Side-chain replacements in a minibinder against a hemerythrin-like protein

The target was a hemerythrin-like domain-containing protein from Bacteroidota, possibly a single domain of a longer chain. Its site was a largely helical surface on which nonpolar and aromatic side chains lay among basic ones. All structures and binding outcomes described here were computed, and none was measured.

Target sequence: MKRTSQLLPVSREHHFGLLFCWKIRQGIKKSIAVERMLKYLKFFFDGHLKEHFADEERLLFTDRADTLVQAAISHHIALCREIESLLNSAGTVKPEQLGRLADKLDEHIRFEERTLFPHLEQVLPAGQLDVIGEKLHDHNRDVFIDIYPDEFWLNQSASL

Starting binder, 82 residues: NFEDIYFQFYSETDSKNKEKKEVAFDSFIEVMDEIEDGAPVDDIEKVLDKAIKKLEKKGVNVKKFKKDTKKFIKELKEEEAQ

The two are predicted to dock like this:
């Protein structure tokens, strides 16, 4: 089975997702105020994750009868719903809820990388993968660089 | 694990220098590809050494990263020997 240069753009975006998960876990470990982590969640969701999910669903997850594709789309729906709920209920969010979100996003990303993408590489015709790869590459003109002013994952903010 | 070492390194790399951030990010992908491919530890070490030299050429401070990754490689060699 060929390693997929066609899916490299989305796999690159997945590393920013894993970085997000790591930053949230650092914030929880350091007892960072939930509001600071929620502002970062909004930055990441609005600036990266929503578009990442939409691009996958539009360009890559096109066979809606495929049960692994259905699972990935269900993960996207559940994750977006959970994120929107957390952002809309900011005054009542506990750190453990952010930890559970990070765990679910991490599991979803690894499901795509370890299970779904190898499956799609096997079942999709090579010509179709090439077209998908070209379209994904056109959407990734610039690398998303996670530059955010409140670097709470580096702060020694025990005073919360 | 290598992800924790890398994410700490990436996050500590100058956040206002986009080029340094991009090189650091690309170096992670190169090393993770070798790990995910199940490469022998010696091959992972070679890719890691190349990535560190590339970072140094771009002026990235790698002193702590080199130390942490050296410990990581030593641990992997011990596990491979089991």
């Amino acid at each position: 089975m060929k390693r997929t240069s066609q899916l490299l753009p989305v796999s690159r975006e997945h590393h920013f997702g894993l970085l997000f998960c790591w930053k949230i876990r650092q914030g929880i470990k350091k007892s960072i105020a939930v509001e600071r982590m929620l502002k970062y969640l909004k930055f990441f969701f609005d600036g990266h994750l929503k578009e990442h999910f939409a691009d996958e669903e539009r360009l890559l997850f096109t066979d809606r009868a495929d049960t692994l594709v259905q699972a990935a789309i269900s993960h996207h729906i559940a994750l977006c719903r959970e994120i929107e709920s957390l952002l809309n209920s900011a005054g009542t969010v506990k750190p453990e809820q952010l930890g559970r979100l990070a765990d679910k996003l991490d599991e979803h990303i690894r499901f795509e990388e370890r299970t779904l993408f190898p499956h799609l590489e096997q079942v999709l015709p090579a010509g179709q993968l090439d077209v998908i790869g070209e379209k994904l590459h056109d959407h990734n003109r610039d690398v998303f660089i996670d530059i955010y002013p409140d670097e709470f994952w580096l702060n020694q903010s025990a005073s919360l | 694990n290598f992800e924790d070492i890398y994410f700490q390194f990436y996050s500590e790399t100058d956040s206002k220098n986009k080029e340094k951030k991009e090189v650091a990010f690309d170096s992670f992908i190169e090393v993770m590809d070798e790990i995910e491919d199940g490469a022998p530890v010696d091959d992972i070490e070679k890719v890691l050494d190349k990535a560190i030299k590339k970072l140094e050429k771009k002026g990235v401070n790698v002193k702590k990263f080199k130390k942490d990754t050296k410990k990581f490689i030593k641990e992997l060699k011990e596990e491979e020997a089991q």

At the outset, the binder's first helix laid F7 against target L18, L19 and W22, Y10 against L19, and Q8 and S11 against W22. Its second helix covered target H15 with F25 and F28. Binder E3 and D26 formed salt bridges with target R110 and R12, respectively. Each variant was made from the best design so far, and every replacement was in the binder.

The first variant combined K21R and F28Y in the second helix. K21 had no lasting contact with the target, while F28 rested on target H15. Predicted affinity rose relative to the starting design, and both replacements were kept. Y28 stayed on H15, and R21 found no steady partner. Binder F25 gained contact with target L8 and S11, and binder D37 hydrogen-bonded to the backbone of target M1, although the D26 salt bridge was lost. The second helix may have settled more favorably, but neither replacement could be credited alone.

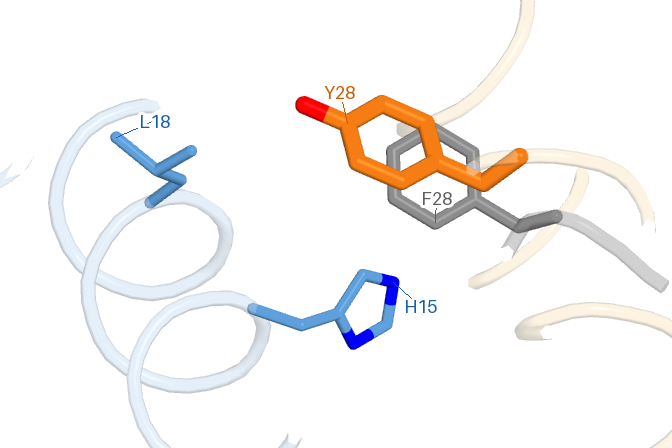
F28Y beside target H15 and L18, with the old side chain in gray, the new one in orange and target residues in blue. In every panel, a dashed line is a polar contact in that particular model; the discussion ignores those that don't recur across predictions.

Next, R21W put a bulky aromatic group in place of that unpartnered arginine. With it, predicted binding was weaker than for the best design so far. W21 made no steady contact either, and despite new interactions elsewhere, the contacts of binder F25 with target L8, Y28 with H15, and D37 with M1 disappeared. The tryptophan may have disturbed the seating of the helix indirectly.

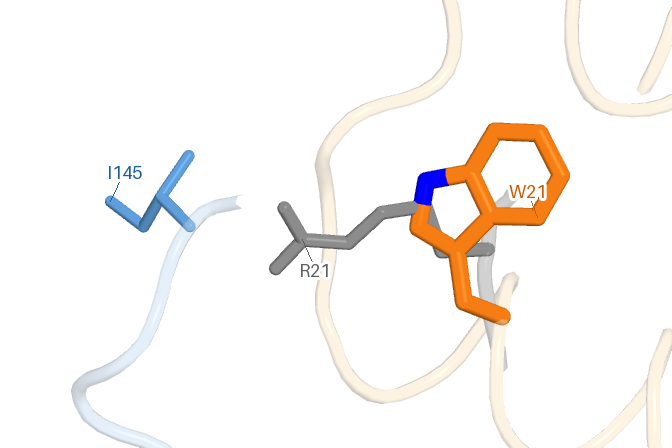
R21W with target I145.

E22Y and D33Y replaced acidic residues of the second helix, E22 grazing target R12 and D33 lying against target K2. Computed affinity was severely compromised. The tyrosines met target R12 and R114, respectively, but the binder shifted, separating its Y6 from target H15 and its Q8 from W22. Removing negative charge beside a basic surface probably contributed.

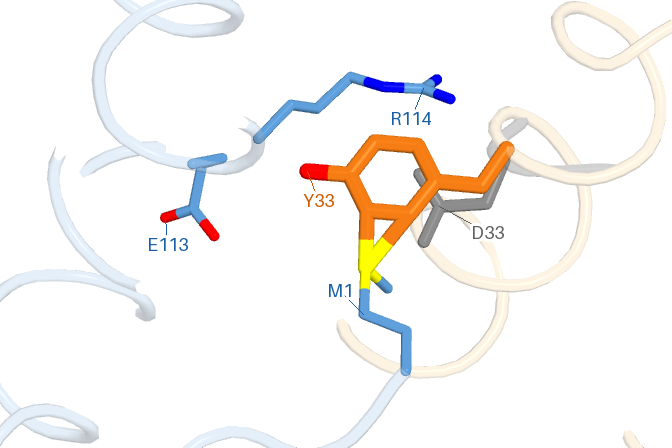
D33Y with target M1, E113 and R114, the old binder laid onto the new pose.

Y6F and F25E both altered the surroundings of target H15. Y6 touched and hydrogen-bonded to it, while F25 spanned target L8, S11, R12 and H15. For this variant, predicted affinity fell sharply. The pose moved, F6 lost steady contact, and E25 held only H15, through packing and a backbone hydrogen bond. Either the missing hydroxyl or the charge introduced into a packed position could have been responsible.

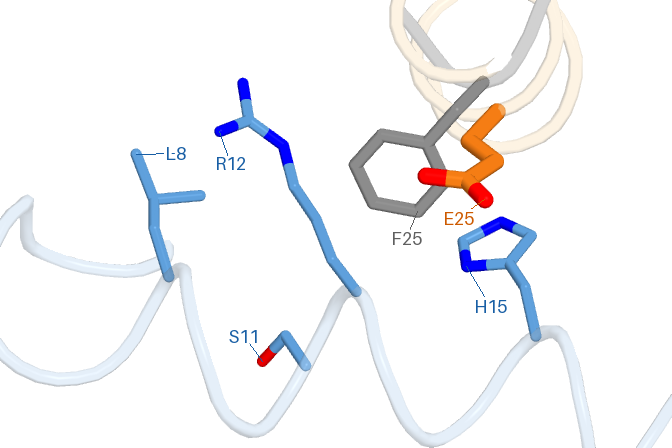
F25E with target L8, S11, R12 and H15.

K16L changed a loop lysine that only brushed target I147. With leucine in place, modelled binding was about the same, and the replacement was not kept. L16 had no stable contact, and binder D26 regained its salt bridge as D37 lost its hydrogen bond. The lysine apparently contributed little.

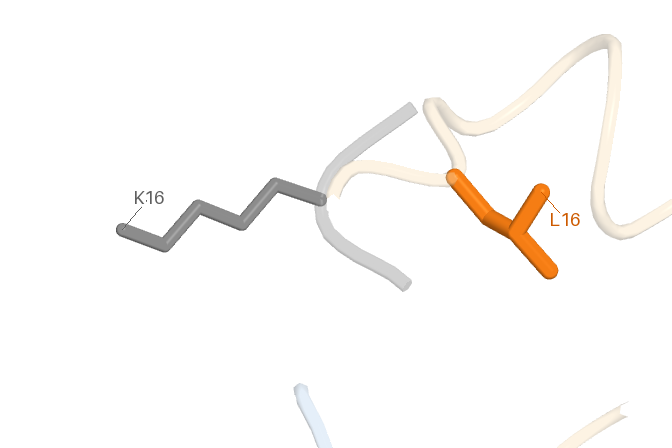
K16L, the old binder laid onto the new pose, with no target residue close enough to draw.

D4W and K16W placed tryptophans at the margins, where D4 of the first helix skimmed target W22 and K16 skimmed I147. Expected affinity dropped steeply. The binder could no longer be placed reliably, so no new contacts could explain the loss, although excess bulk was one possibility.

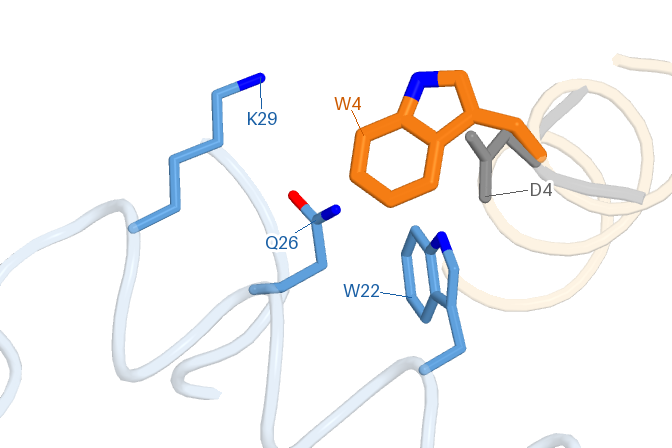
D4W with target W22, Q26 and K29, the variant laid onto the earlier pose.

F7I replaced the phenylalanine that lay across target L18, L19 and W22. For this variant, predicted affinity fell far below that of the best design so far, and no dependable pose emerged. Isoleucine is also hydrophobic, but it is shorter and branches near the backbone, so it probably could not cover this patch as the flat ring did.

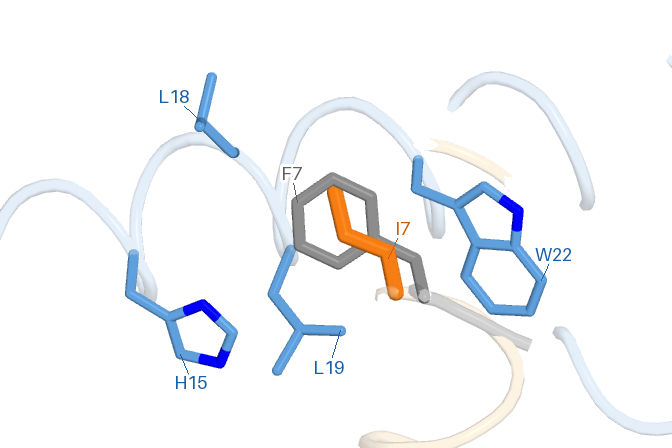
F7I with target H15, L18, L19 and W22.

E12V and K16Y changed residues that made only glancing contact with target L154 and I147, respectively. With both in place, computed binding was much weaker. The binder's position was uncertain, leaving the cause unresolved. Valine favors helices less than glutamate does, and may have unsettled the end of the first helix.

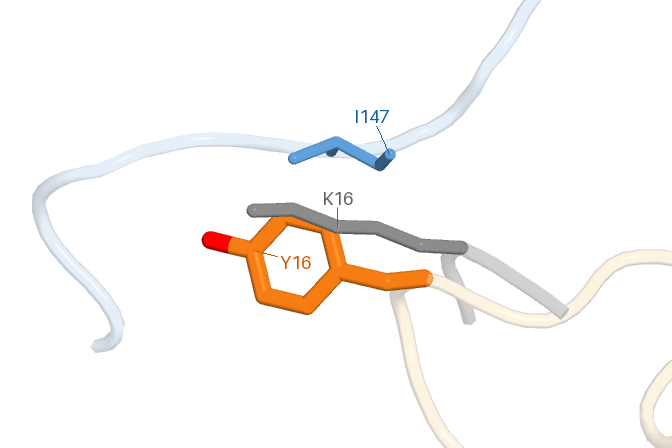
K16Y with target I147, the variant laid onto the earlier pose.

F7I was then paired with F25W, altering both the ring on target L18, L19 and W22 and the ring on L8, S11, R12 and H15. Predicted affinity was badly compromised, again without a credible pose. Since F7I had done this alone, the variant showed only that W25 did not rescue it.

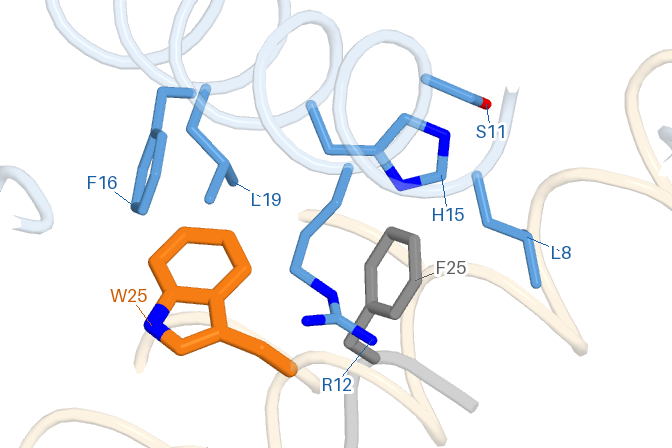
F25W with target L8, S11, R12, H15, F16 and L19.

K16M and S27L replaced the loop lysine near target I147 and a second-helix serine with no steady target contact. For this variant, predicted affinity rose, and both replacements were carried forward. Neither new side chain engaged the target consistently, so contacts did not explain the gain. Leucine favors helices more than serine does and may have steadied the binder, but its effect was not isolated.

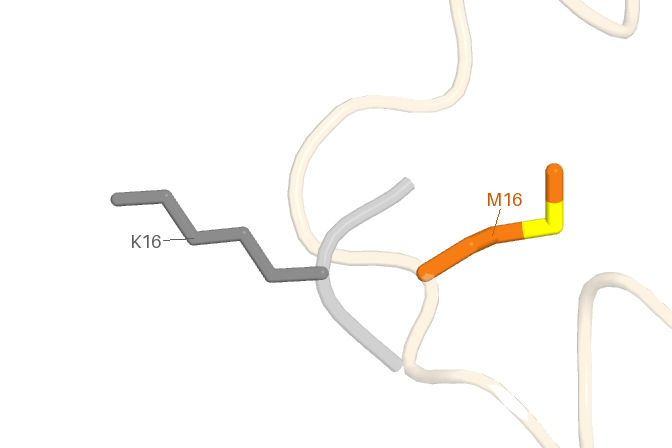
K16M, the old binder laid onto the new pose, with no target residue within drawing range.

S11A removed the hydroxyl from the first-helix serine beside target W22. With alanine there, modelled binding was essentially unchanged, and serine was retained. A11 still touched W22, suggesting that this contact did not depend on the hydroxyl.

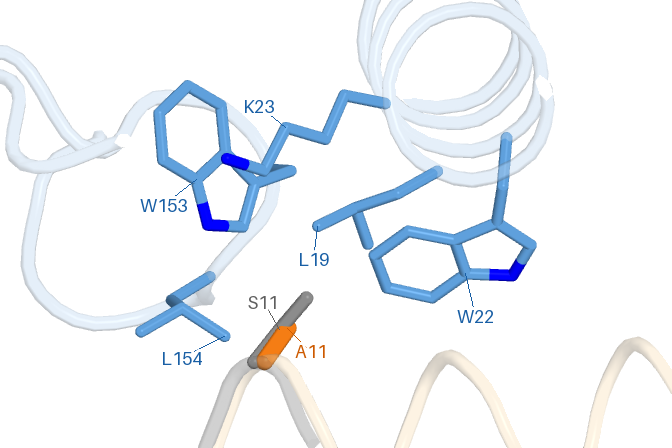
S11A with target L19, W22, K23, W153 and L154.

F7M and Y28F changed the ring on target L18, L19 and W22 and restored the original residue against H15. Expected affinity was greatly reduced. M7 reached the same residues, but F28 only grazed H15 and L18, and binder E3 came near the like-charged target D106. A flexible methionine may have anchored the helix less well than a ring, although reversing F28Y could also have mattered.

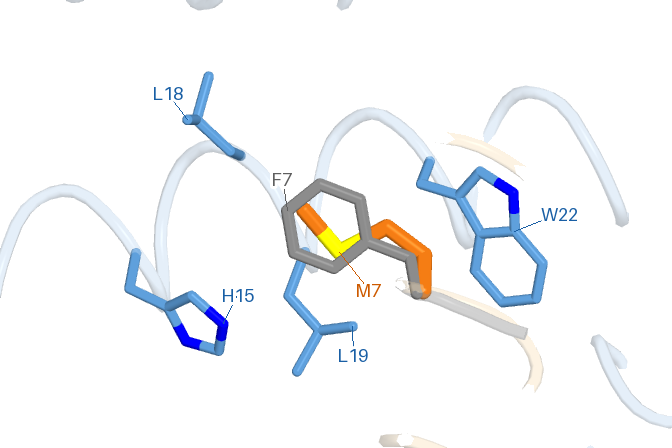
F7M with target H15, L18, L19 and W22.

S11N and E36F replaced the serine against target W22 and a second-helix glutamate that formed a salt bridge with target R114. For this variant, predicted affinity fell a long way. N11 touched both W22 and W153, while F36 lay against R114, which now paired with binder D33. Losing the E36 charge was a plausible cause, but so was placing a polar amide between tryptophans.

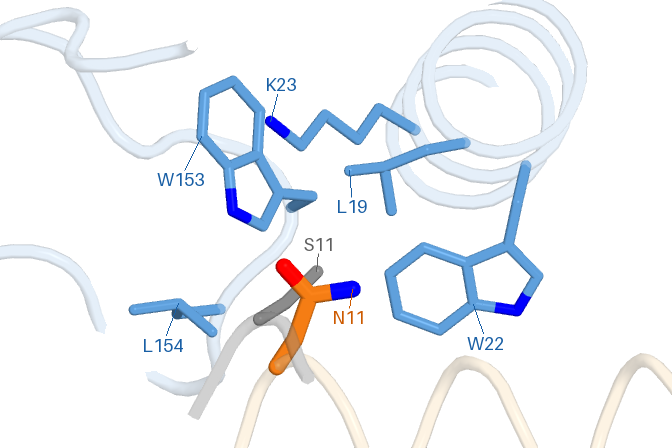
S11N with target L19, W22, K23, W153 and L154.

S11V and F25Y altered the same serine and the phenylalanine spanning target L8, S11, R12 and H15. With these in place, computed binding was about the same, and neither was kept. V11 extended its contacts to target W153 and L154, and Y25 hydrogen-bonded to the backbone of target S11. However, Y25 left L8, binder Y28 left H15, and binder E3 approached target D106, so gains and losses may have cancelled.

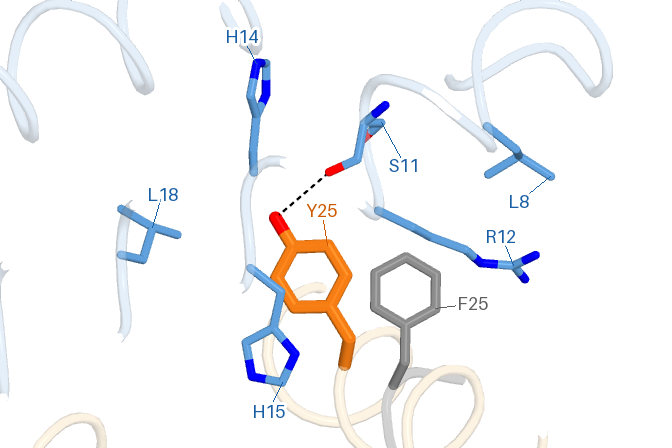
F25Y with target L8, S11, R12, H14, H15 and L18.

F25I put a smaller, branched side chain in place of the ring on target L8, S11, R12 and H15. Predicted affinity improved, and this became the best design so far. I25 lay against R12, H15 and F16. Binder D26 recovered its salt bridge with R12, Y28 reached target L18, and I29 moved from target R3 to S11, although binder D33 lost its bridge to R3. The compact hydrophobic residue probably let its neighbors fit more closely.

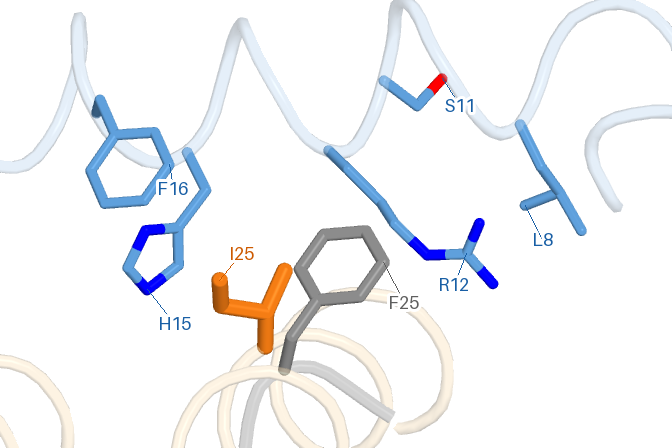
F25I with target L8, S11, R12, H15 and F16.

I25R and D37V replaced that isoleucine and the aspartate hydrogen-bonded to the backbone of target M1. For this variant, predicted affinity fell. R25 kept H15 and F16 and formed a salt bridge with target D142, but left R12, while V37 hardly reached M1. Binder E22 also came close to D142. The new charge pair apparently did not offset this repulsion and the lost contacts.

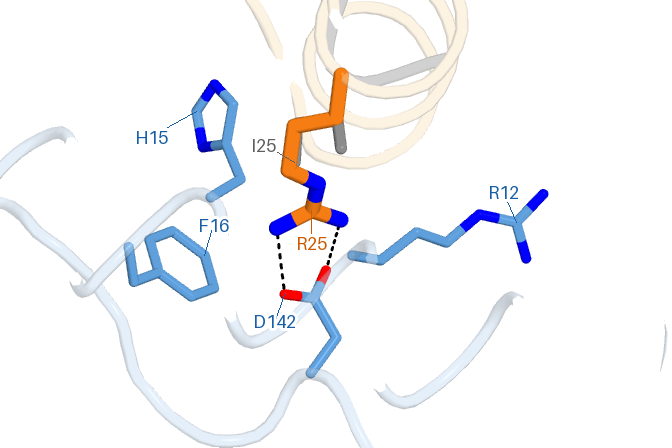
I25R with target R12, H15, F16 and D142.

D4F and F7I changed the aspartate at the edge of target W22 and the ring that now touched H15, L18, L19 and W22. With both in place, modelled binding was far weaker, and the binder had no well-defined position. A new ring one helical turn away evidently could not substitute for F7.

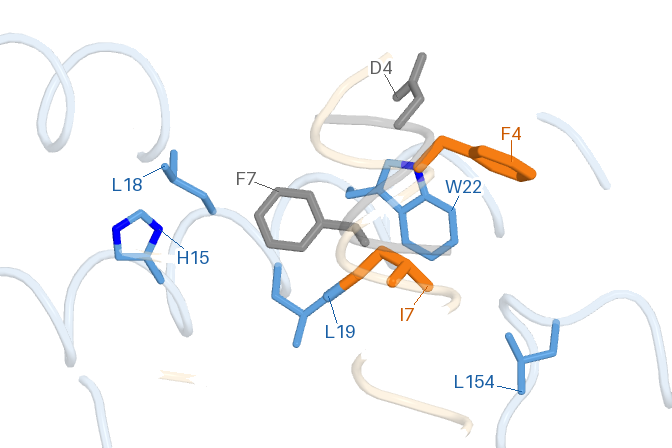
F7I and D4F with target H15, L18, L19, W22 and L154.

The best design overall carried K16M, K21R, F25I, S27L and F28Y. It was predicted to bind far better than the starting design, with a confidently modelled interface.

Final sequence: NFEDIYFQFYSETDSMNKEKREVAIDLYIEVMDEIEDGAPVDDIEKVLDKAIKKLEKKGVNVKKFKKDTKKFIKELKEEEAQ

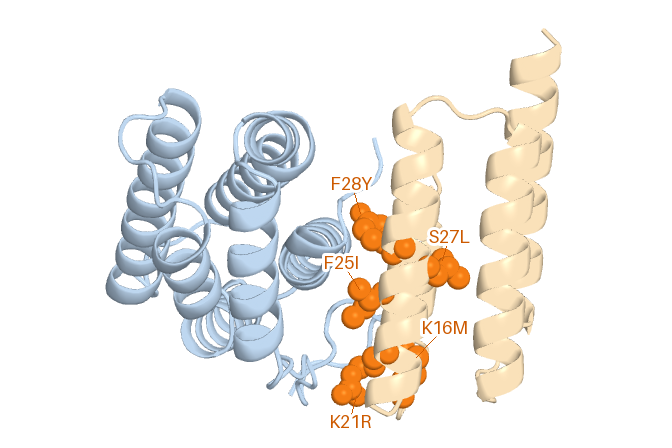
The final complex, with the target in pale blue, the binder in pale orange and side chains that differ from the start as orange spheres.

Against this target, the predictions favored phenylalanine at binder position 7, covering target H15, L18, L19 and W22, and a compact hydrophobic isoleucine at position 25, against R12, H15 and F16. Binder Y6, Y10 and Y28 surrounded H15, with Y6 supplying a hydrogen bond, and a small residue sufficed at position 11 beside W22. Around this core, the favored design placed acidic residues opposite basic ones, pairing binder E3 with target R110, D26 with R12, E34 with K2, and E36 with R110 and R114, while D37 held the backbone of M1.

The predictions most clearly disfavored isoleucine at position 7, and also disfavored tryptophan at position 21. With less certainty, because the replacements came in pairs, they argued against methionine at position 7, a charge at position 25, large aromatic groups at positions 4 and 16, and exchanging the acidic residues of the second helix for hydrophobic ones.